Client: The target is an acylphosphatase from a DPANN group archaeon. Where does my antibody Fv sit on it?

Target: MAIKRVCMVLKGKVQGVFFRDFAKQNANKLGIVGYAKNLRNGDLEIVAQGEGGKVEEFMRLCKRGPIFAKVETVEANDEDIESEDEYEFFDIRYS

Starting Fv: VH: EVQLQESGPGLVKPSQSLSLTCTVTGYSITREHNWNWLRQLPGNKLEWMGYIDDDVIIMYNPSLKRRISITRDTSKNQFFLQLNSVTTEDTATYYCARGRTKDPSYIDYWGQGTSVTVSS VL: DIQMTQTTSSLSASLGDRVTISCRASQDVYKYLNWYQQKPDGTVKLLIYYASNLYSGVPSRFSGSGSGTDYSLTISNLDQDDIATYFCQQWDPFRSTFGGGTKLEIK

Computed backbone of the complex, before any changes:
């Protein structure tokens, strides 16, 4: 399975509910690198890179979210990978 | 039987937004399928534009991600395409289509297509 | 991005012939390759999915084969209804790309 990179913007009740920690824990279990970042408009941005099947599983986990999240929409797109080394781990970004 | 029908203006001016509606009959858009927009550009160039799934995921072609929006109205069993800031290069026949969500994926029902011209 | 190439843009054949349409991917697509028929009126139908599986209701004279980067659609016993343009499509959950099409004409 090829390596994929997907950018997701999650909308709904997704900030202030430990979502970035949830994403990091699941990313580590699935071998996903990238980041999770709260956006100023209240959305959550997640970049996920890994094996395609693992990225799919990670997306399913994110649309469910942590227990207090309410994910209303996930807008996503595949991205071209210029260098697989751009991300070495899954990071929580603060802006 | 599942049927999809595209509707919307056939002529759009440059820099404006293109808006299309897909009306689905014979199958609920909240059931287990993906609801796709595609277009055929001059020279037989078929391009997948994106889909909205049966739940919360909207997947876009990265070449269009800055200009495209796909939404739905489940009470009318319709889904919508909005393409912003159009140019003459967006002149195409636009299709809506149903896709299988499970592996292996494919698109099994297509609308008839609607011609959209972007011209002054 | 995966490029799908159909090097033959147009093909002429006689009724009853057997024709093969080729499709090449820029990288391995692991048999996630579908074939579609577009009639002259613009109507599009799925023929083959996952390289070789015949979609329900499609005549058995259509068949698909291939693996890796090289795939083909074979139409046996060519019929007047087969006048169409044929497209290959690579699909995964994140992105889809189409070949440029092969127009089939009957002599």
């Amino acid at each position: 399975m090829a390596i994929k990179r997907v950018c997701m913007v999650l909308k709904g009740k997704v900030q202030g509910v430990f979502f970035r920690d949830f994403a990091k824990q699941n990313a580590n279990k699935l071998g996903i690198v990238g980041y999770a970042k709260n956006l100023r408009n209240g959305d959550l941005e997640i970049v996920a890179q890994g094996e395609g099947g693992k990225v799919e599983e990670f997306m399913r986990l994110c649309k469910r979210g942590p227990i207090f999240a309410k994910v209303e929409t996930v807008e996503a797109n595949d991205e071209d990978i210029e260098s697989e080394d751009e991300y070495e781990f899954f990071d929580i970004r603060y802006s | 039987e599942v049927q999809l029908q595209e509707s919307g203006p056939g002529l759009v001016k440059p820099s404006q937004s293109l808006s299309l509606t897909c009306t689905v009959t014979g199958y609920s858009i909240t059931r287990e399928h993906n609801w796709n927009w595609l277009r055929q550009l001059p020279g037989n160039k078929l391009e997948w534009m994106g889909y909205i799934d049966d739940d919360v995921i909207i997947m876009y072609n990265p070449s269009l991600k800055r200009r495209i929006s796909i939404t739905r109205d489940t009470s009318k069993n319709q889904f919508f395409l909005q393409l912003n800031s159009v140019t003459t290069e967006d002149t195409a026949t636009y299709y809506c289509a149903r896709g299988r969500t499970k592996d292996p994926s494919y698109i099994d029902y297509w609308g008839q297509g609607t011609s959209v011209t972007v011209s002054s | 991005d995966i490029q799908m190439t159909q090097t033959t843009s147009s093909l002429s054949a006689s009724l009853g012939d057997r024709v093969t349409i080729s499709c090449r991917a820029s990288q391995d697509v692991y048999k996630y390759l579908n074939w579609y028929q577009q009639k002259p009126d613009g109507t599009v139908k799925l023929l083959i999915y996952y390289a070789s599986n015949l979609y329900s209701g499609v005549p058995s004279r259509f068949s698909g084969s291939g693996s890796g980067t090289d795939y083909s659609l074979t139409i046996s016993n060519l019929d007047q209804d087969d006048i169409a343009t044929y497209f290959c499509q690579q699909w995964d959950p994140f992105r889809s790309t189409f070949g440029g099409g092969t127009k089939l004409e009957i002599k």

Consultant: On a helix and the neighbouring strands. The structures and binding outcomes here are all computed predictions, not measurements. Numbering is sequential along each chain. Antibody residues carry HC (heavy chain) or LC (light chain); unprefixed residues are the target's.

Client: The first trial pairs HC R31S with LC P93F. HC Arg31 has no steady contact, and LC Pro93 rests on Glu56. What happens?

Consultant: The pair is superior by the score and becomes the reference, our running best. LC Phe93 still meets Glu56, HC Ser31 makes no lasting contact, and HC Lys65 gains a hydrogen bond to Asn77. The ring may cover more surface, but neither swap can be credited alone.

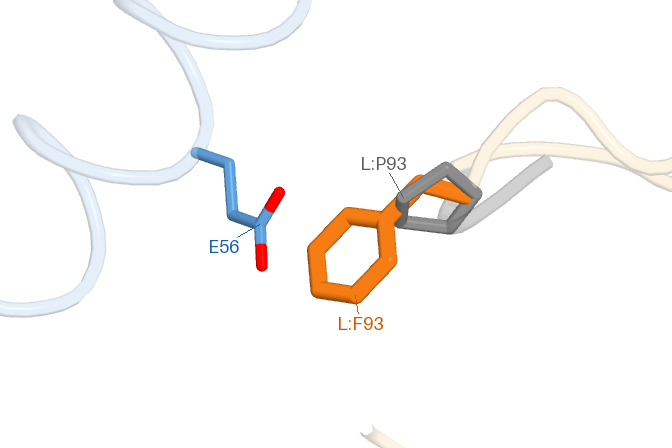
LC P93F beside Glu56, with the old side chain gray, the new one orange and target residues blue. The close-ups each come from a single predicted structure, whose polar contacts are dashed; the text counts only contacts that most of the models share.

Client: What about HC I58Q with LC R95F? HC Ile58 touches Thr73 and Glu75 and makes backbone hydrogen bonds with Val74 and Ala76; LC Arg95 forms salt bridges with Asp78 and Asp80.

Consultant: Inferior by the score. HC Gln58 keeps those contacts, but LC Phe95 merely leans on Asp78, and LC Asp1 sits near the like-charged Asp80. Lost charge pairing is a plausible cause.

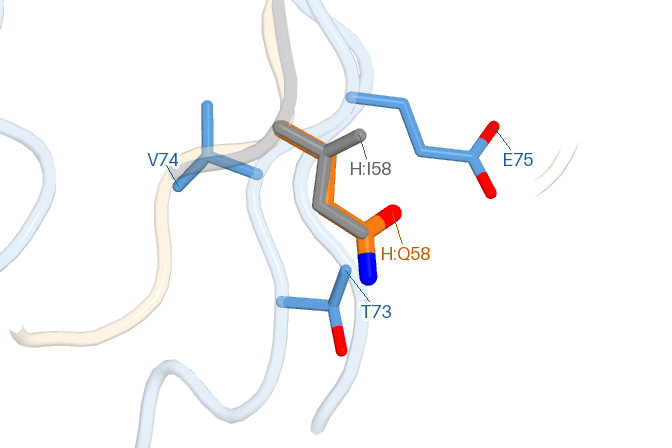
HC I58Q with Thr73, Val74 and Glu75.

Client: And LC W91H? The tryptophan has no stable target contact.

Consultant: By the score it is superior, so it joins the reference. The histidine has none either, leaving the gain unexplained by contacts.

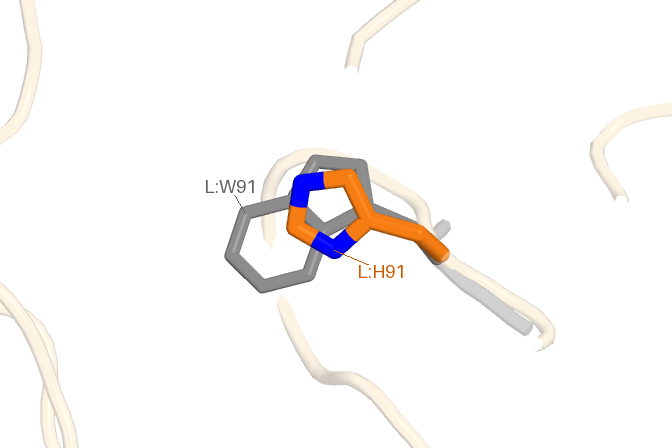
LC W91H, with no target residue near enough to draw.

Client: Take HC V56I with HC I57Y. HC Val56 touches Lys63 and Glu72 and bonds to Val74's backbone; HC Ile57 lies against Met59 and Lys63.

Consultant: That combination is inferior by the score. HC Ile56 adds Val71, while HC Tyr57 reaches Val74 and hydrogen-bonds to Met59's backbone. However, the salt bridge from HC Asp53 to Lys63 disappears, so the extra bulk may disturb the loop.

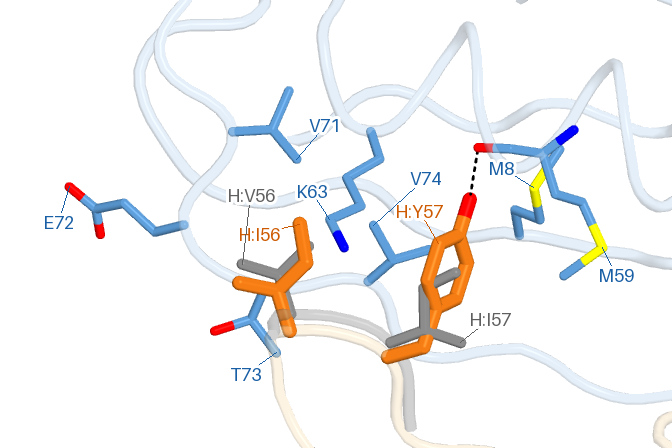
HC V56I and I57Y among Met59, Lys63, Val71, Glu72 and Val74.

Client: How about LC F93Y with LC F94P? LC Phe93 touches Glu56; LC Phe94 nestles among Lys4, Val6, Gly52, Val55, Glu56, Met59 and Asp78.

Consultant: Far inferior by the score. LC Tyr93 shifts to Lys4, and LC Pro94 retains only Asp78. Proline probably cannot fill the partly hydrophobic pocket between helix and strand.

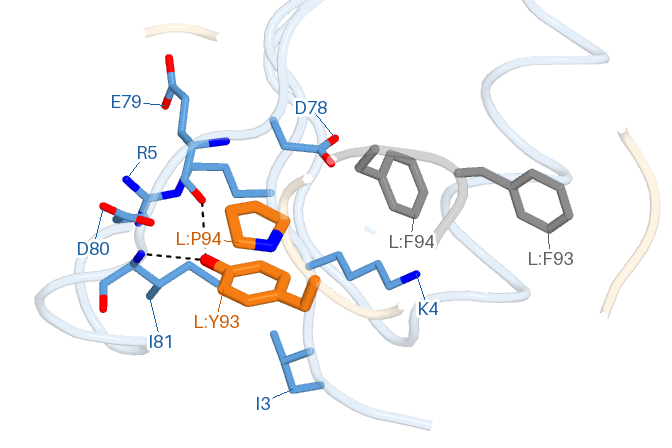
LC F93Y and F94P near Lys4 and Asp78, with the old binder overlaid on the new pose.

Client: HC Ser105 makes no steady contact. What does HC S105R do?

Consultant: It is superior by the score and is carried forward. The arginine forms a salt bridge with Glu56, and LC Phe93 gains Met59, though LC Tyr30 leaves Ala2 and LC Phe94 leaves Glu56. The benefit could come from the longer side chain rather than its charge.

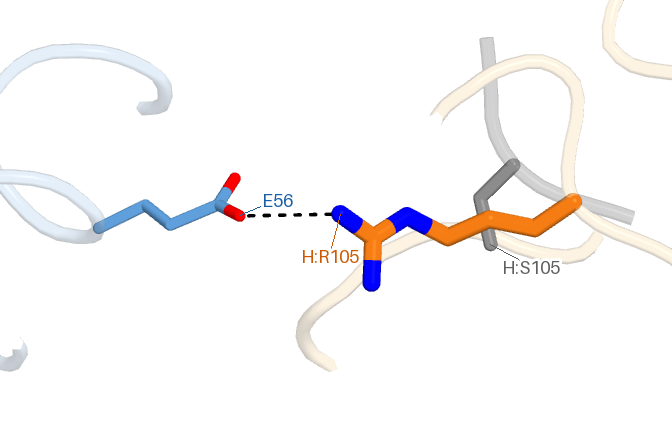
HC S105R beside Glu56.

Client: And HC I57V, where the isoleucine rests against Lys63?

Consultant: This swap is inferior by the score. Valine only grazes Lys63 and Val74, suggesting it is too short to pack well.

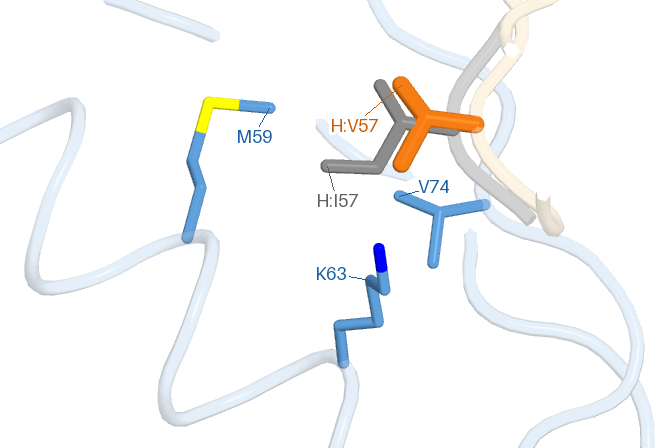
HC I57V with Met59, Lys63 and Val74.

Client: Consider LC F93T with LC F94L. LC Phe93 covers Glu56 and Met59, while LC Phe94 occupies its pocket by Val6 and Val55.

Consultant: Together they are much inferior by the score. LC Thr93 just brushes Lys4, LC Leu94 keeps only Asp78, and LC Asp92 loses its salt bridge to Lys4. The loop seems to need at least one of its phenylalanines to stay seated.

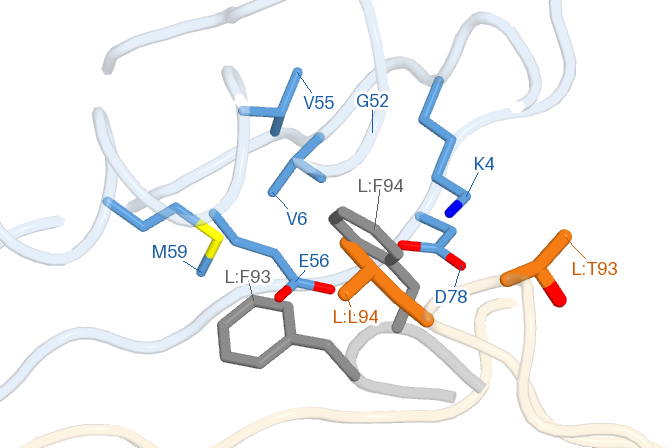
LC F93T and F94L with Lys4, Val6, Val55, Glu56, Met59 and Asp78.

Client: What of HC D55Y with HC Y60R? HC Asp55 pairs with Lys63; HC Tyr60 lies on Glu75 and bonds to Ala76's backbone.

Consultant: The result is inferior by the score. HC Tyr55 contacts Lys63 and Arg64 without a salt bridge, and HC Arg60 keeps the backbone bond but loses Glu75. Either loss could matter.

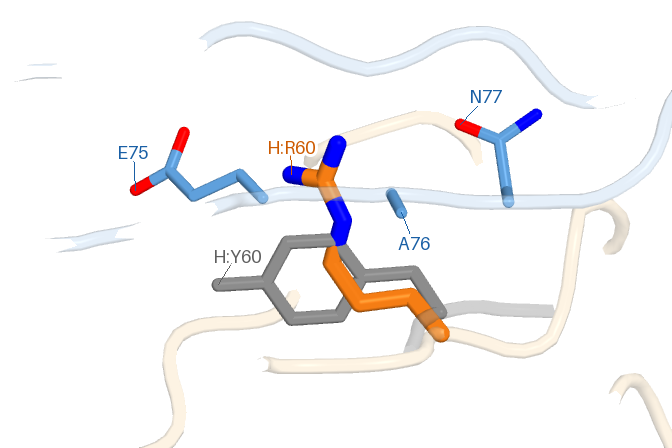
HC Y60R with Glu75, Ala76 and Asn77.

Client: HC Asp53 now only skims Lys63. How does HC D53K fare?

Consultant: It is inferior by the score, by a wide margin. The lysine gains a salt bridge to Glu56, but HC Asp54 replaces HC Asp55 as Lys63's partner, and HC Val56 loses Glu72. A positive charge near Lys63 may unsettle the loop.

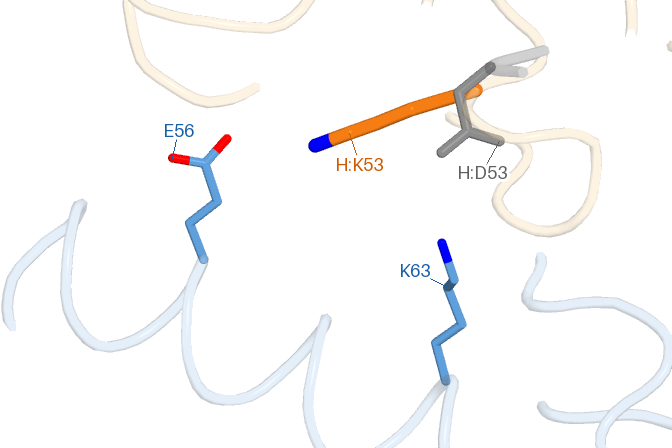
HC D53K with Glu56 and Lys63.

Client: And LC D92K, at the aspartate that pairs with Lys4?

Consultant: By the score, it is greatly inferior. The new lysine touches Ala2 and makes a backbone hydrogen bond with Lys4, but the salt bridge is gone and LC Phe93 leaves Glu56 and Met59. Repulsion between the lysines probably displaces the loop.

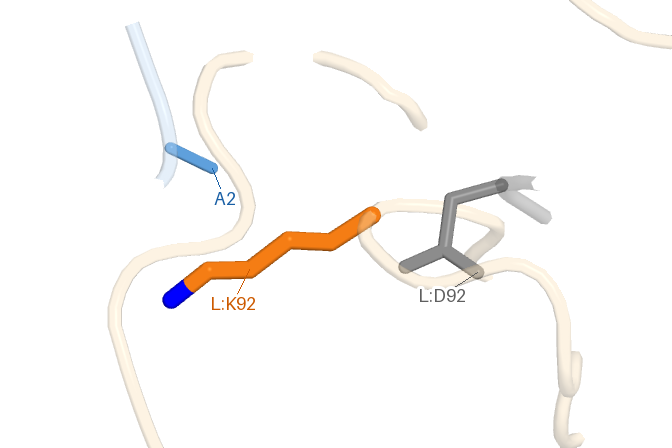
LC D92K near Ala2, with the old binder overlaid on the new pose.

Client: What about HC M59F with HC Y60P? HC Met59 contacts Ala76 and Asn77; HC Tyr60 holds Glu75 and Ala76's backbone.

Consultant: They come out far inferior by the score. HC Phe59 touches Met59 and Ala76, and HC Pro60 only Asn77. Proline lacks an amide hydrogen, which likely breaks the backbone pairing with Ala76. HC Asp55 and HC Val56 also lose Lys63.

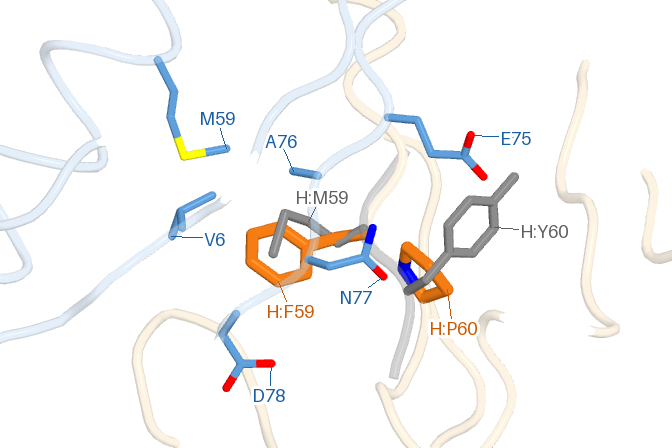
HC M59F and Y60P with Met59, Glu75, Ala76 and Asn77.

Client: Then HC I58G? The isoleucine touches Glu75 and bonds to the backbones of Val74 and Ala76.

Consultant: That is markedly inferior by the score. Both backbone bonds survive, but the Glu75 contact goes, HC Asp55 loses Lys63, and HC Val56 loses Lys63 and Glu72. Glycine probably leaves this segment too flexible.

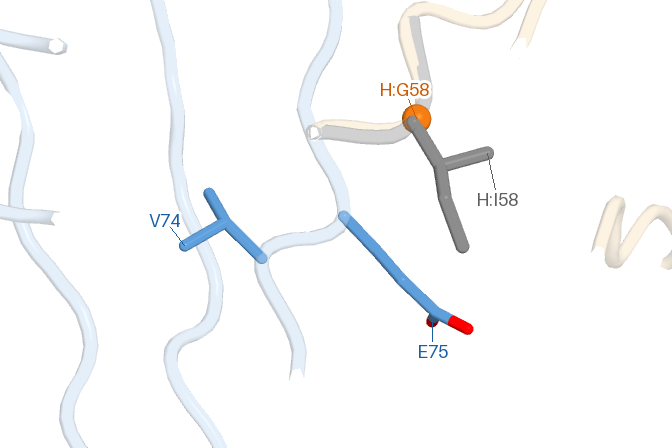
HC I58G with Val74 and Glu75.

Client: Take HC Y60V with LC R95Y. HC Tyr60 contacts Glu75 and Ala76, and LC Arg95 pairs with Asp78.

Consultant: The design is inferior by the score. HC Val60 keeps only the backbone bond, LC Tyr95 has no lasting contact, and HC Asp55 switches from Lys63 to Arg60. Lost packing, lost charge or both may be responsible.

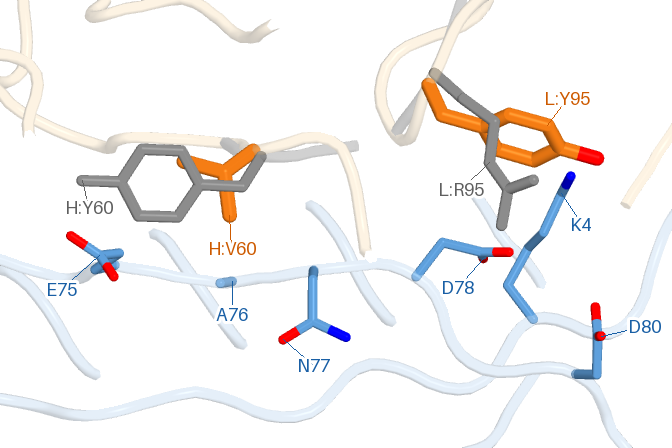
HC Y60V and LC R95Y with Glu75, Ala76, Asp78 and Asp80.

Client: What does HC R105M do, given the arginine's salt bridge to Glu56?

Consultant: It is about level by the score, so the reference stays. Methionine makes no steady contact, which suggests the bridge is dispensable. Length may matter more, though the contacts do not show why.

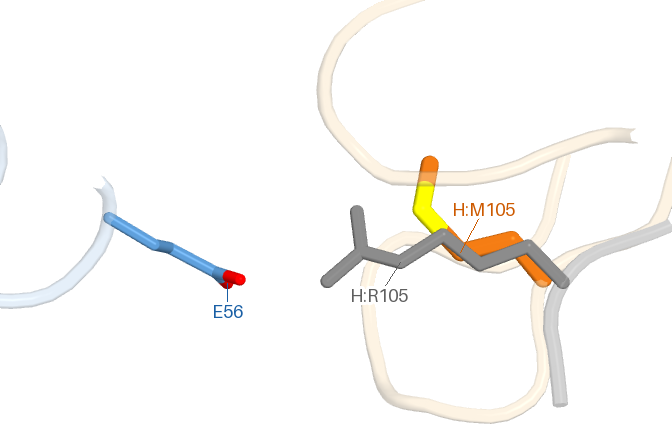
HC R105M beside Glu56.

Client: And HC Y60W, replacing the tyrosine on Glu75 and Ala76?

Consultant: Inferior by the score. Tryptophan keeps both contacts and adds Asn77, so the contacts do not account for the drop.

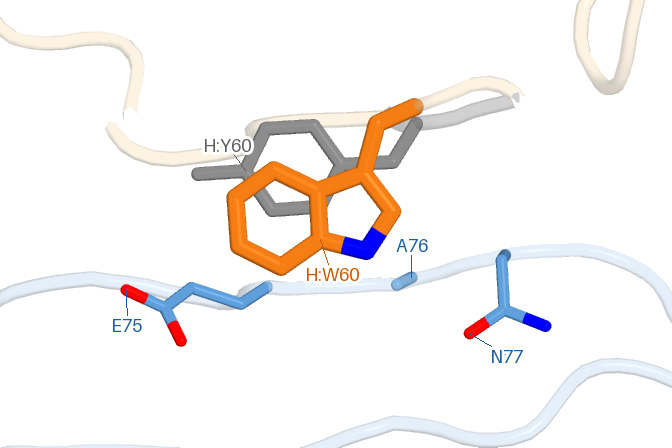
HC Y60W with Glu75, Ala76 and Asn77.

Client: Which design is best overall?

Consultant: The one carrying HC R31S, HC S105R, LC W91H and LC P93F. It is far superior to the start by the score, and its interface is predicted with confidence.

Final Fv: VH: EVQLQESGPGLVKPSQSLSLTCTVTGYSITSEHNWNWLRQLPGNKLEWMGYIDDDVIIMYNPSLKRRISITRDTSKNQFFLQLNSVTTEDTATYYCARGRTKDPRYIDYWGQGTSVTVSS VL: DIQMTQTTSSLSASLGDRVTISCRASQDVYKYLNWYQQKPDGTVKLLIYYASNLYSGVPSRFSGSGSGTDYSLTISNLDQDDIATYFCQQHDFFRSTFGGGTKLEIK

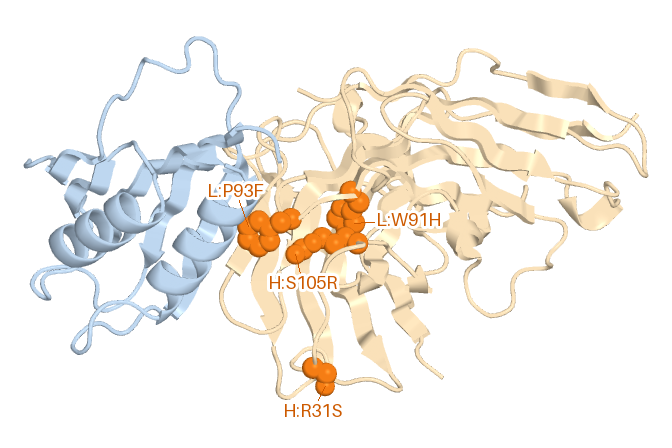
The final complex, with the target pale blue, the binder pale orange and changed side chains as orange spheres.

Client: So what does this target want from a binder?

Consultant: The predictions favor two anchors. One is the HC CDR2 backbone paired with Val74 and Ala76, supported by HC Val56, HC Ile57, HC Ile58 and HC Tyr60. The other is LC CDR3, with LC Phe94 in the pocket by Val6 and Val55 and LC Phe93 over Glu56 and Met59.

Around these, they favor complementary charges: HC Asp55 for Lys63, LC Asp92 for Lys4 and LC Arg95 for Asp78, although only LC Asp92 is changed on its own. Arginine or methionine suits HC 105, and histidine is preferred to tryptophan at LC 91.

They argue against lysine at HC 53 or LC 92, glycine or proline in the paired strand, shortening HC Ile57, enlarging HC Tyr60, and replacing both LC phenylalanines. Extra contacts alone do not ensure stronger predicted binding.